Designing a minibinder against a Stage V sporulation protein G-like protein

A lone tyrosine, set in a loop, stands out among the phenylalanines, arginines and other residues of this site on the Stage V sporulation protein G-like protein from Fibrobacter.

The target sequence, possibly one domain of the protein, is: MTNVQVFPFKEGANLGHMKGLATIVLNDQIQIRGLRVMDGENGMFVGYPIDTFYKGEDYRTVCLPITRQLREHIENCVLEKYQAAVA

The starting minibinder, 66 residues long, is: SLFAQMSSEEQLDFLLDRMEAEQNRAVAAVRRRAGGGGATERQLDRARDRVFVRYVDMIERVLDSQ

Structure prediction before any mutation:
Amino acid sequence: MTNVQVFPFKEGANLGHMKGLATIVLNDQIQIRGLRVMDGENGMFVGYPIDTFYKGEDYRTVCLPITRQLREHIENCVLEKYQAAVA
Amino acid sequence: SLFAQMSSEEQLDFLLDRMEAEQNRAVAAVRRRAGGGGATERQLDRARDRVFVRYVDMIERVLDSQ
């Protein structure tokens, strides 16, 4: 069971590709905050939380799905909720 | 402070507007450094991400107050 909260940014805001923030709870056990709803050139996708303590040149995420099945599940849940919120 | 007196919706609008303006300035600076060769999309996204990182905690605190 995956719970999803999506906060879409206001229509017309120009925050690059970023359209909103999301929080999910996987299996009622793990909460992941700082997910981003992104609108890229090849369609919408989920950006994973950025490590705010990392000072290197390359960004690192603090959490990401490592299987295709989980990645697709998270994207489907988040993007479906986003689309419902902006409709 | 003026920020503390705002509603949470007003606080969020304020943070997002400031972040957008700062991102636009960061992107413009990257483009100037790239010169005639132009900046890549990756370079622009990294500039935006550097700004976003400074704002994300404040934005999430406002969202949590709702």

All structures and binding changes here are computational predictions, not observations. Each candidate makes a swap in the binder and is compared with the running best. At first that is the starting design, which the model cannot place on the target with confidence.

Problem: What does Arg50Pro do in the binder's second helix?

Solution: The rank is essentially unchanged. Proline tends to disrupt helices, but neither version docks convincingly, so no effect on contacts can be read.

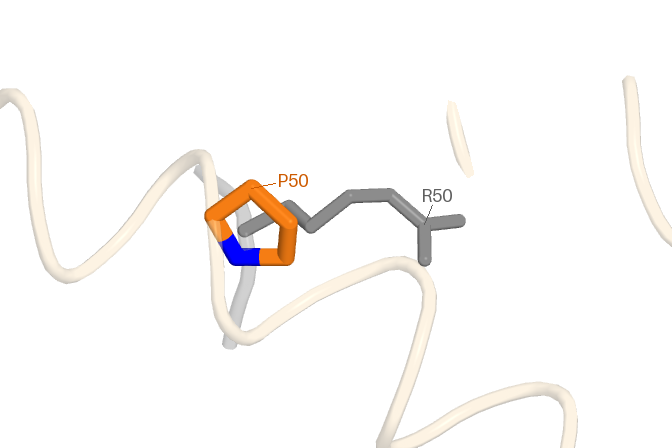
Arg50Pro, with the old binder laid onto the new pose, the old side chain gray and the new one orange; target residues, blue in close-ups, are too distant to appear. These views use one predicted model apiece and draw its polar contacts as dashes; some don't hold up in repeat predictions, and the text doesn't count them.

Problem: How does Asp49Asn, in the same helix, fare?

Solution: It ranks about level. An amide replaces the negative charge, and the binder's placement stays uncertain.

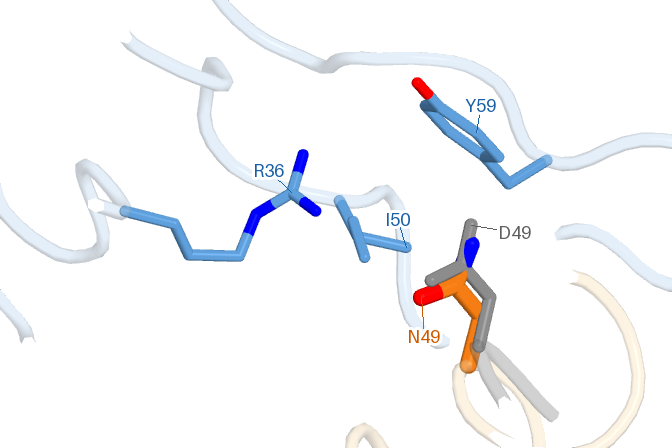
Asp49Asn with target Arg36, Ile50 and Tyr59.

Problem: What follows from Arg48Tyr, one position earlier?

Solution: The ranking holds steady. Trading a positive charge for an aromatic ring yields no dependable pose.

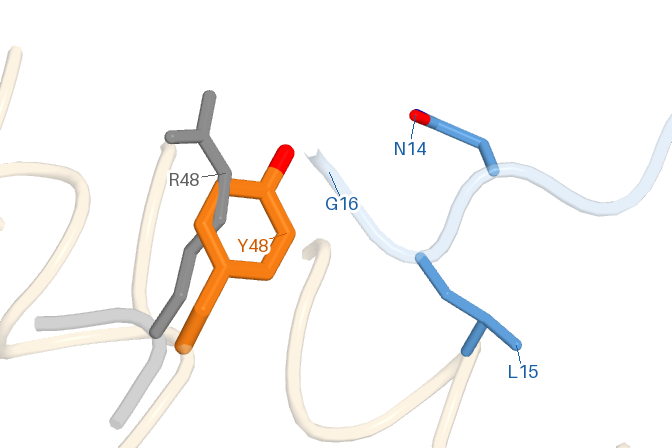
Arg48Tyr with target Asn14, Leu15 and Gly16.

Problem: Where does Asp49Thr rank?

Solution: About even with the start. The threonine rests against target Tyr59, whereas the aspartate had no reliable placement, but this contact brings no advance.

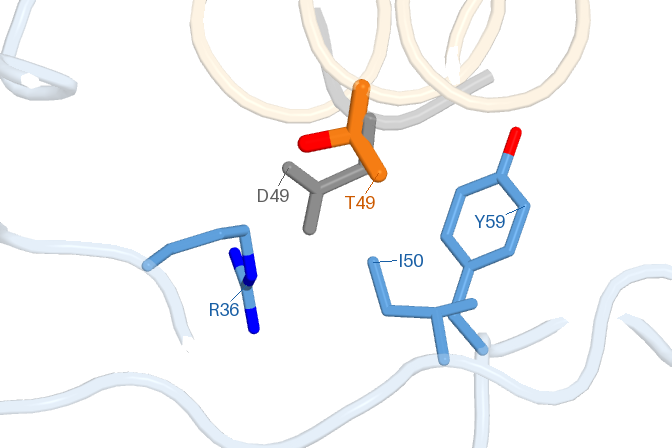
Asp49Thr with target Arg36, Ile50 and Tyr59.

Problem: What happens with Val53Glu in the second helix?

Solution: The rank barely moves. With either the small hydrophobic side chain or the longer acid, the binding arrangement is unresolved.

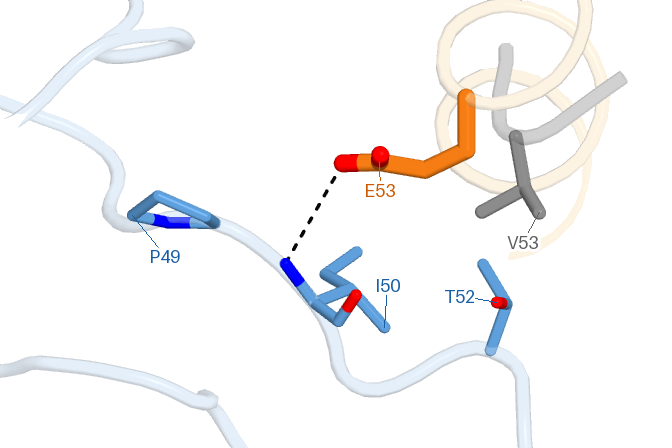
Val53Glu with target Pro49, Ile50 and Thr52.

Problem: How does Asp13Trp, in the first helix, compare?

Solution: It ranks lower. A bulky ring replaces a small acid, but neither design has a trustworthy pose, so contacts cannot explain the drop.

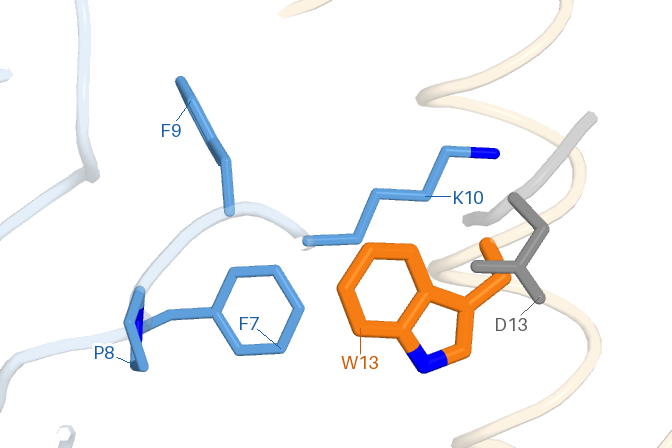
Asp13Trp with target Phe7, Pro8, Phe9 and Lys10.

Problem: What is the effect of Val53Thr?

Solution: The candidate ranks much the same. Threonine keeps valine's branched shape and adds a hydroxyl, without settling the pose. The start remains the running best.

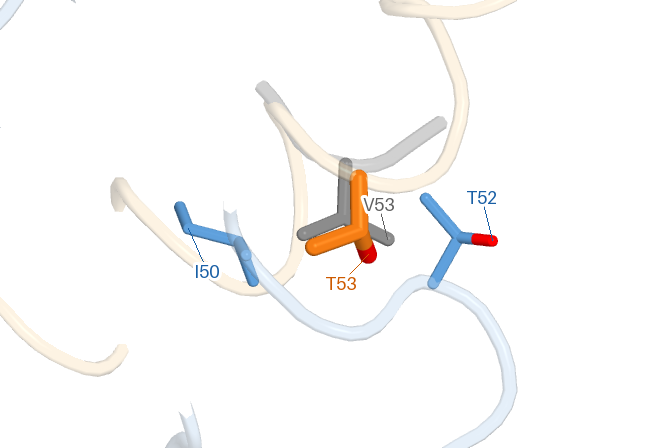
Val53Thr with target Ile50 and Thr52.

Problem: What does Leu16Glu do in the first helix?

Solution: The modelled interface improves greatly, making this the running best. Where the leucine design had no reliable pose, the glutamate lies against target Phe9 and Lys10 and hydrogen bonds to the Lys10 backbone. Its carbon stem can pack while its tip accepts a hydrogen bond, which leucine cannot do. That combination plausibly anchors the helix to this loop.

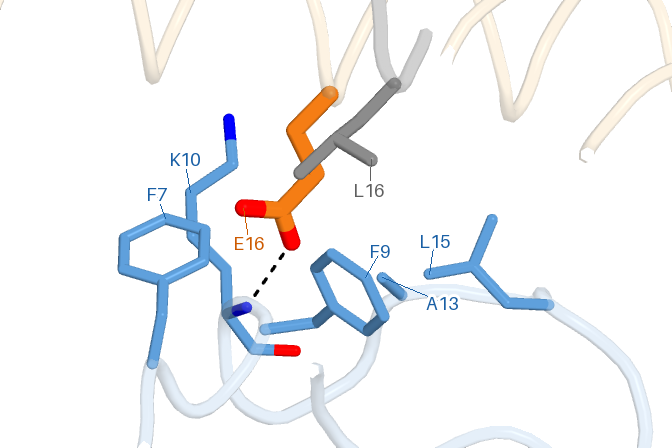
Leu16Glu with target Phe7, Phe9, Lys10, Ala13 and Leu15.

Problem: How does Glu16His fare at that position?

Solution: It ranks far lower. The confident pose disappears, along with the packing on target Phe9 and Lys10 and the backbone hydrogen bond. Histidine is polar too, but its rigid ring probably cannot reproduce the geometry of a flexible chain.

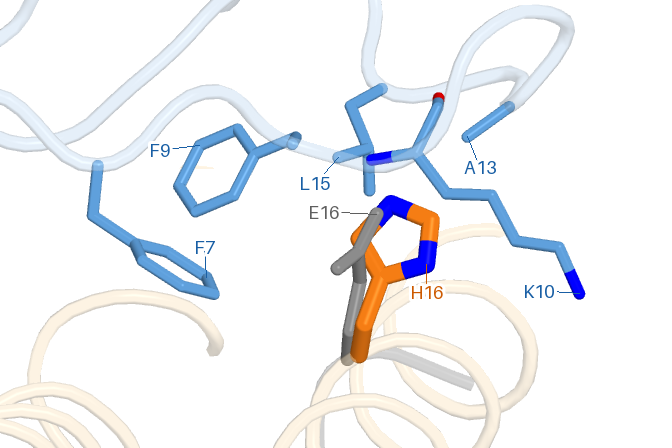
Glu16His with target Phe7, Phe9, Lys10, Ala13 and Leu15.

Problem: What comes of Glu60Ala in the second helix?

Solution: The modelled interface deteriorates sharply. The glutamate packs against target Leu21 and Arg33, forms a salt bridge with Arg33 and hydrogen bonds to the backbone of target Gly34. Alanine has neither the charge nor the reach, and the pose becomes uncertain, suggesting that this acid is another anchor.

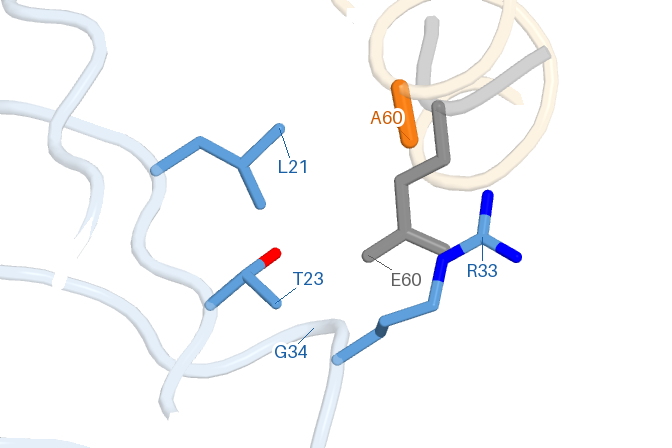
Glu60Ala with target Leu21, Thr23, Arg33 and Gly34.

Problem: Where does Leu12Ile, in the first helix, rank?

Solution: Lower than the running best. Both isomers contact target Phe7, but binder Glu60 loses its packing on target Leu21. Isoleucine branches closer to the backbone, which may shift how the binder sits.

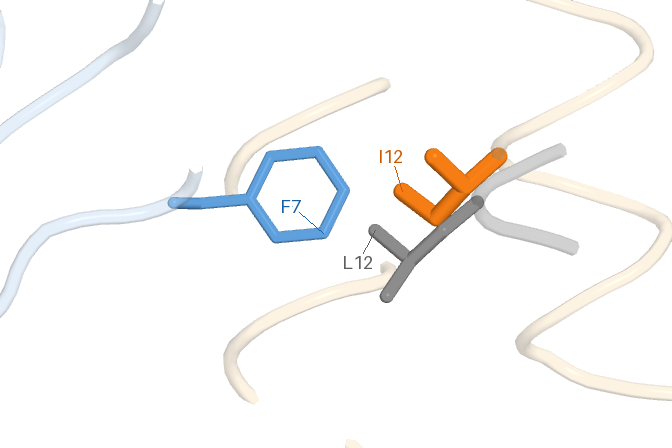
Leu12Ile with target Phe7.

Problem: What is the result of Glu16Gln?

Solution: The modelled interface improves, and the swap joins the running best. Glutamine keeps the contacts with target Phe9 and Lys10, including the backbone hydrogen bond, and also reaches target Phe7. Charge is thus dispensable here, and a neutral amide of the same length may sit more comfortably beside aromatic rings.

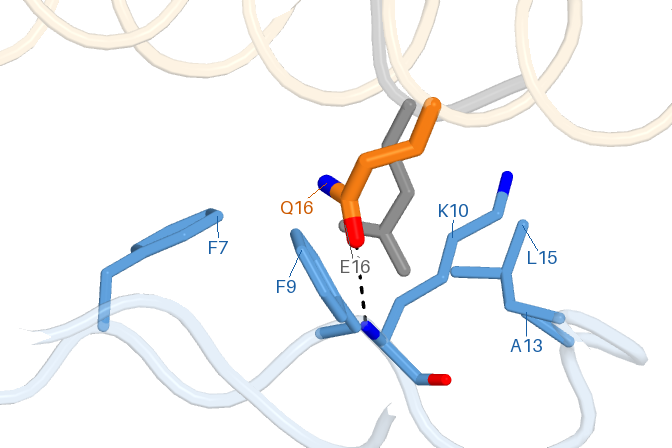
Glu16Gln with target Phe7, Phe9, Lys10, Ala13 and Leu15.

Problem: How does Val56Phe, in the second helix, compare?

Solution: It ranks lower. Valine sits against target Leu21, whereas phenylalanine meets target Gly34. Binder Ile59 picks up contact with Leu21, but binder Glu60 loses its packing on target Leu21 and Arg33 and its hydrogen bond to Gly34. The larger ring seems to crowd the neighbouring anchor.

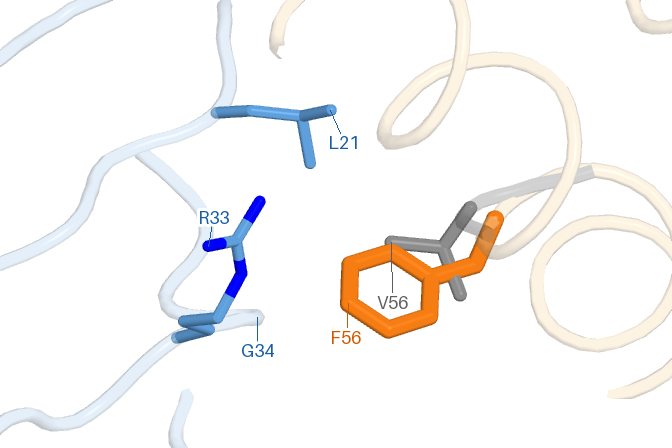
Val56Phe with target Leu21, Arg33 and Gly34.

Problem: What does Asp49Ser do to the running best?

Solution: The modelled interface deteriorates. Aspartate forms a salt bridge with target Arg36, packs on target Ile50 and hydrogen bonds to target Tyr59. Serine offers only a hydrogen bond to Arg36, and a new contact between binder Phe52 and target Phe9 does not compensate. The acid seems to matter once the binder is docked; the level results for asparagine and threonine came against a design with no settled pose.

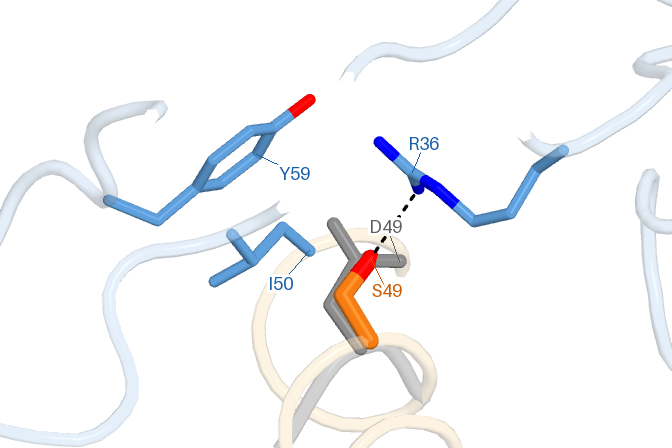
Asp49Ser with target Arg36, Ile50 and Tyr59.

Problem: How does Leu12Val fare?

Solution: It ranks far lower. Valine still touches target Phe7, but binder Gln16 no longer does. Together with the isoleucine result, this suggests that leucine's reach and more distant branch point suit this ring, and that being hydrophobic is not enough.

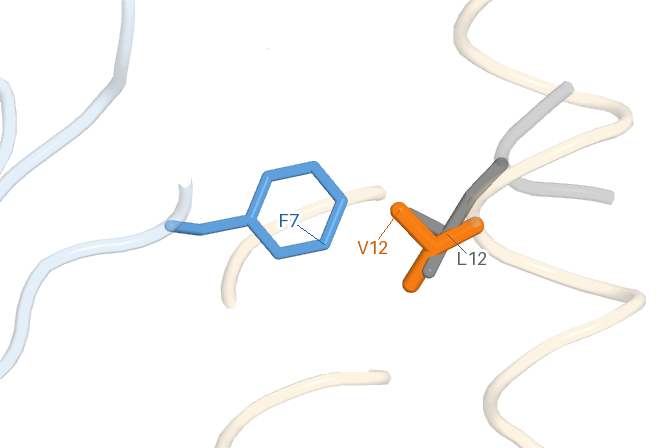
Leu12Val with target Phe7.

Problem: What follows from Gln23Ser in the first helix?

Solution: It ranks higher and becomes the running best. Glutamine only grazes target Leu15 and Met18, and serine only brushes target Asn14 and Leu15. Nearby, binder Asn24 gains a hydrogen bond to Asn14, while binder Glu20 loses contact with Leu15. The benefit may be indirect, with a smaller side chain letting the loop settle differently against the helix.

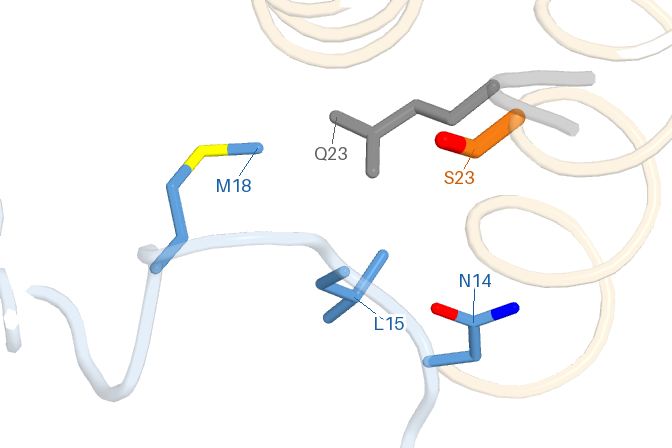
Gln23Ser with target Asn14, Leu15 and Met18.

Problem: What is the effect of Val53Asp?

Solution: The modelled interface deteriorates. Valine packs against target Ile50 and Thr52. Aspartate keeps Thr52 and gains a salt bridge with target Arg36, but gives up Ile50, and binder Asp49 stops packing on target Tyr59. In this docked design, hydrophobic contact appears worth more than another acid near Arg36. The earlier glutamate and threonine swaps had no settled pose in which to show such a cost.

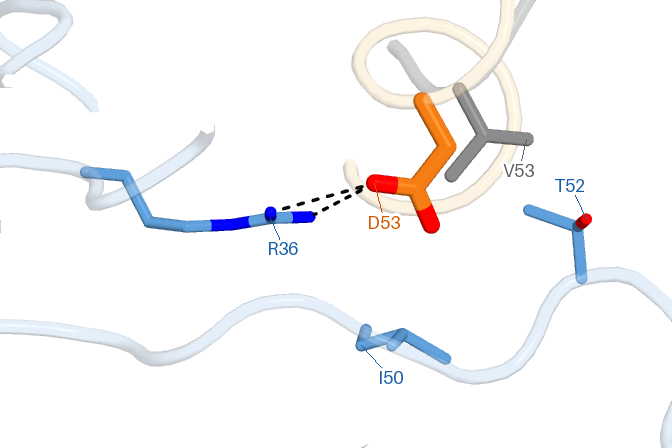
Val53Asp with target Arg36, Ile50 and Thr52.

Problem: Where does Asp45Ile, in the second helix, rank?

Solution: About level, so it is not kept. Aspartate skims target His17 and Tyr59, while isoleucine packs on His17. Binder Glu41 gains a hydrogen bond to His17, and binder Arg48 gains one to the backbone of target Asn14, plus packing on target Leu15. Binder Asp49, however, loses its packing on Tyr59. The gains and the loss may offset each other.

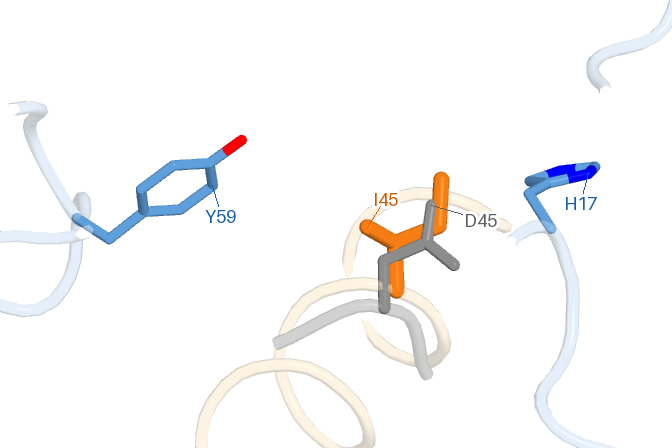
Asp45Ile with target His17 and Tyr59.

Problem: What happens with Glu60Asp?

Solution: The rank is about the same, and glutamate stays. The shorter acid gives up the contact with target Leu21 and the hydrogen bond to target Gly34, yet keeps both packing and salt bridge with target Arg33. Set beside the alanine result, this points to the Arg33 pairing as this position's main contribution.

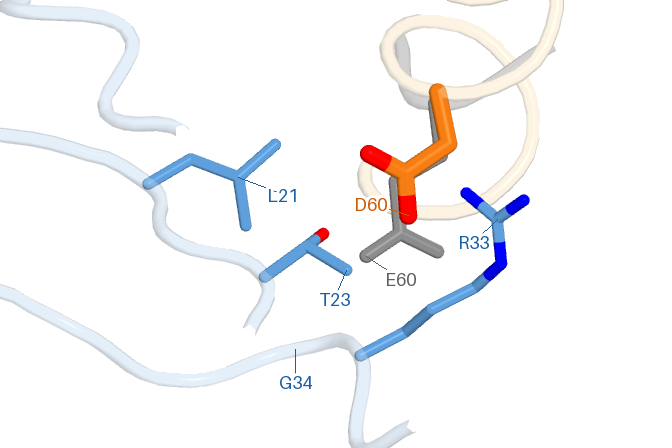
Glu60Asp with target Leu21, Thr23, Arg33 and Gly34.

The best design overall is Leu16Gln + Gln23Ser, which ranks far higher than the start and has a confidently predicted interface. Its sequence is: SLFAQMSSEEQLDFLQDRMEAESNRAVAAVRRRAGGGGATERQLDRARDRVFVRYVDMIERVLDSQ

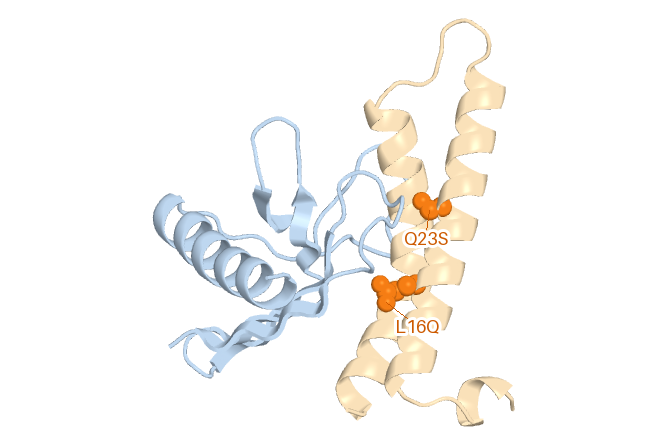
The whole final complex, with the target pale blue, the binder pale orange and the side chains that differ from the start as orange spheres.

On the binder's first helix, the predictions favor a flexible, polar side chain at position 16 that packs on target Phe7, Phe9 and Lys10 and hydrogen bonds to the Lys10 backbone. Glutamine leads, followed by glutamate. They also favor leucine at 12 against Phe7 and a small serine at 23 beside target Asn14 and Leu15. In the final model, binder Asp13 and Asp17 both form salt bridges with Lys10, though position 17 is untested.

On the second helix, the predictions favor acids facing the target's arginines: glutamate or aspartate at 60 for Arg33, and aspartate at 49 for Arg36. Between them, compact valines at 53 and 56 cover target Ile50, Thr52 and Leu21, alongside the untested binder Phe52 on target Met18, Leu21 and Arg36.

The predictions argue against isoleucine or valine at binder position 12, tryptophan at 13, leucine or histidine at 16, removing the acid at 49 or 60 from a docked design, aspartate at 53 and a bulky ring at 56.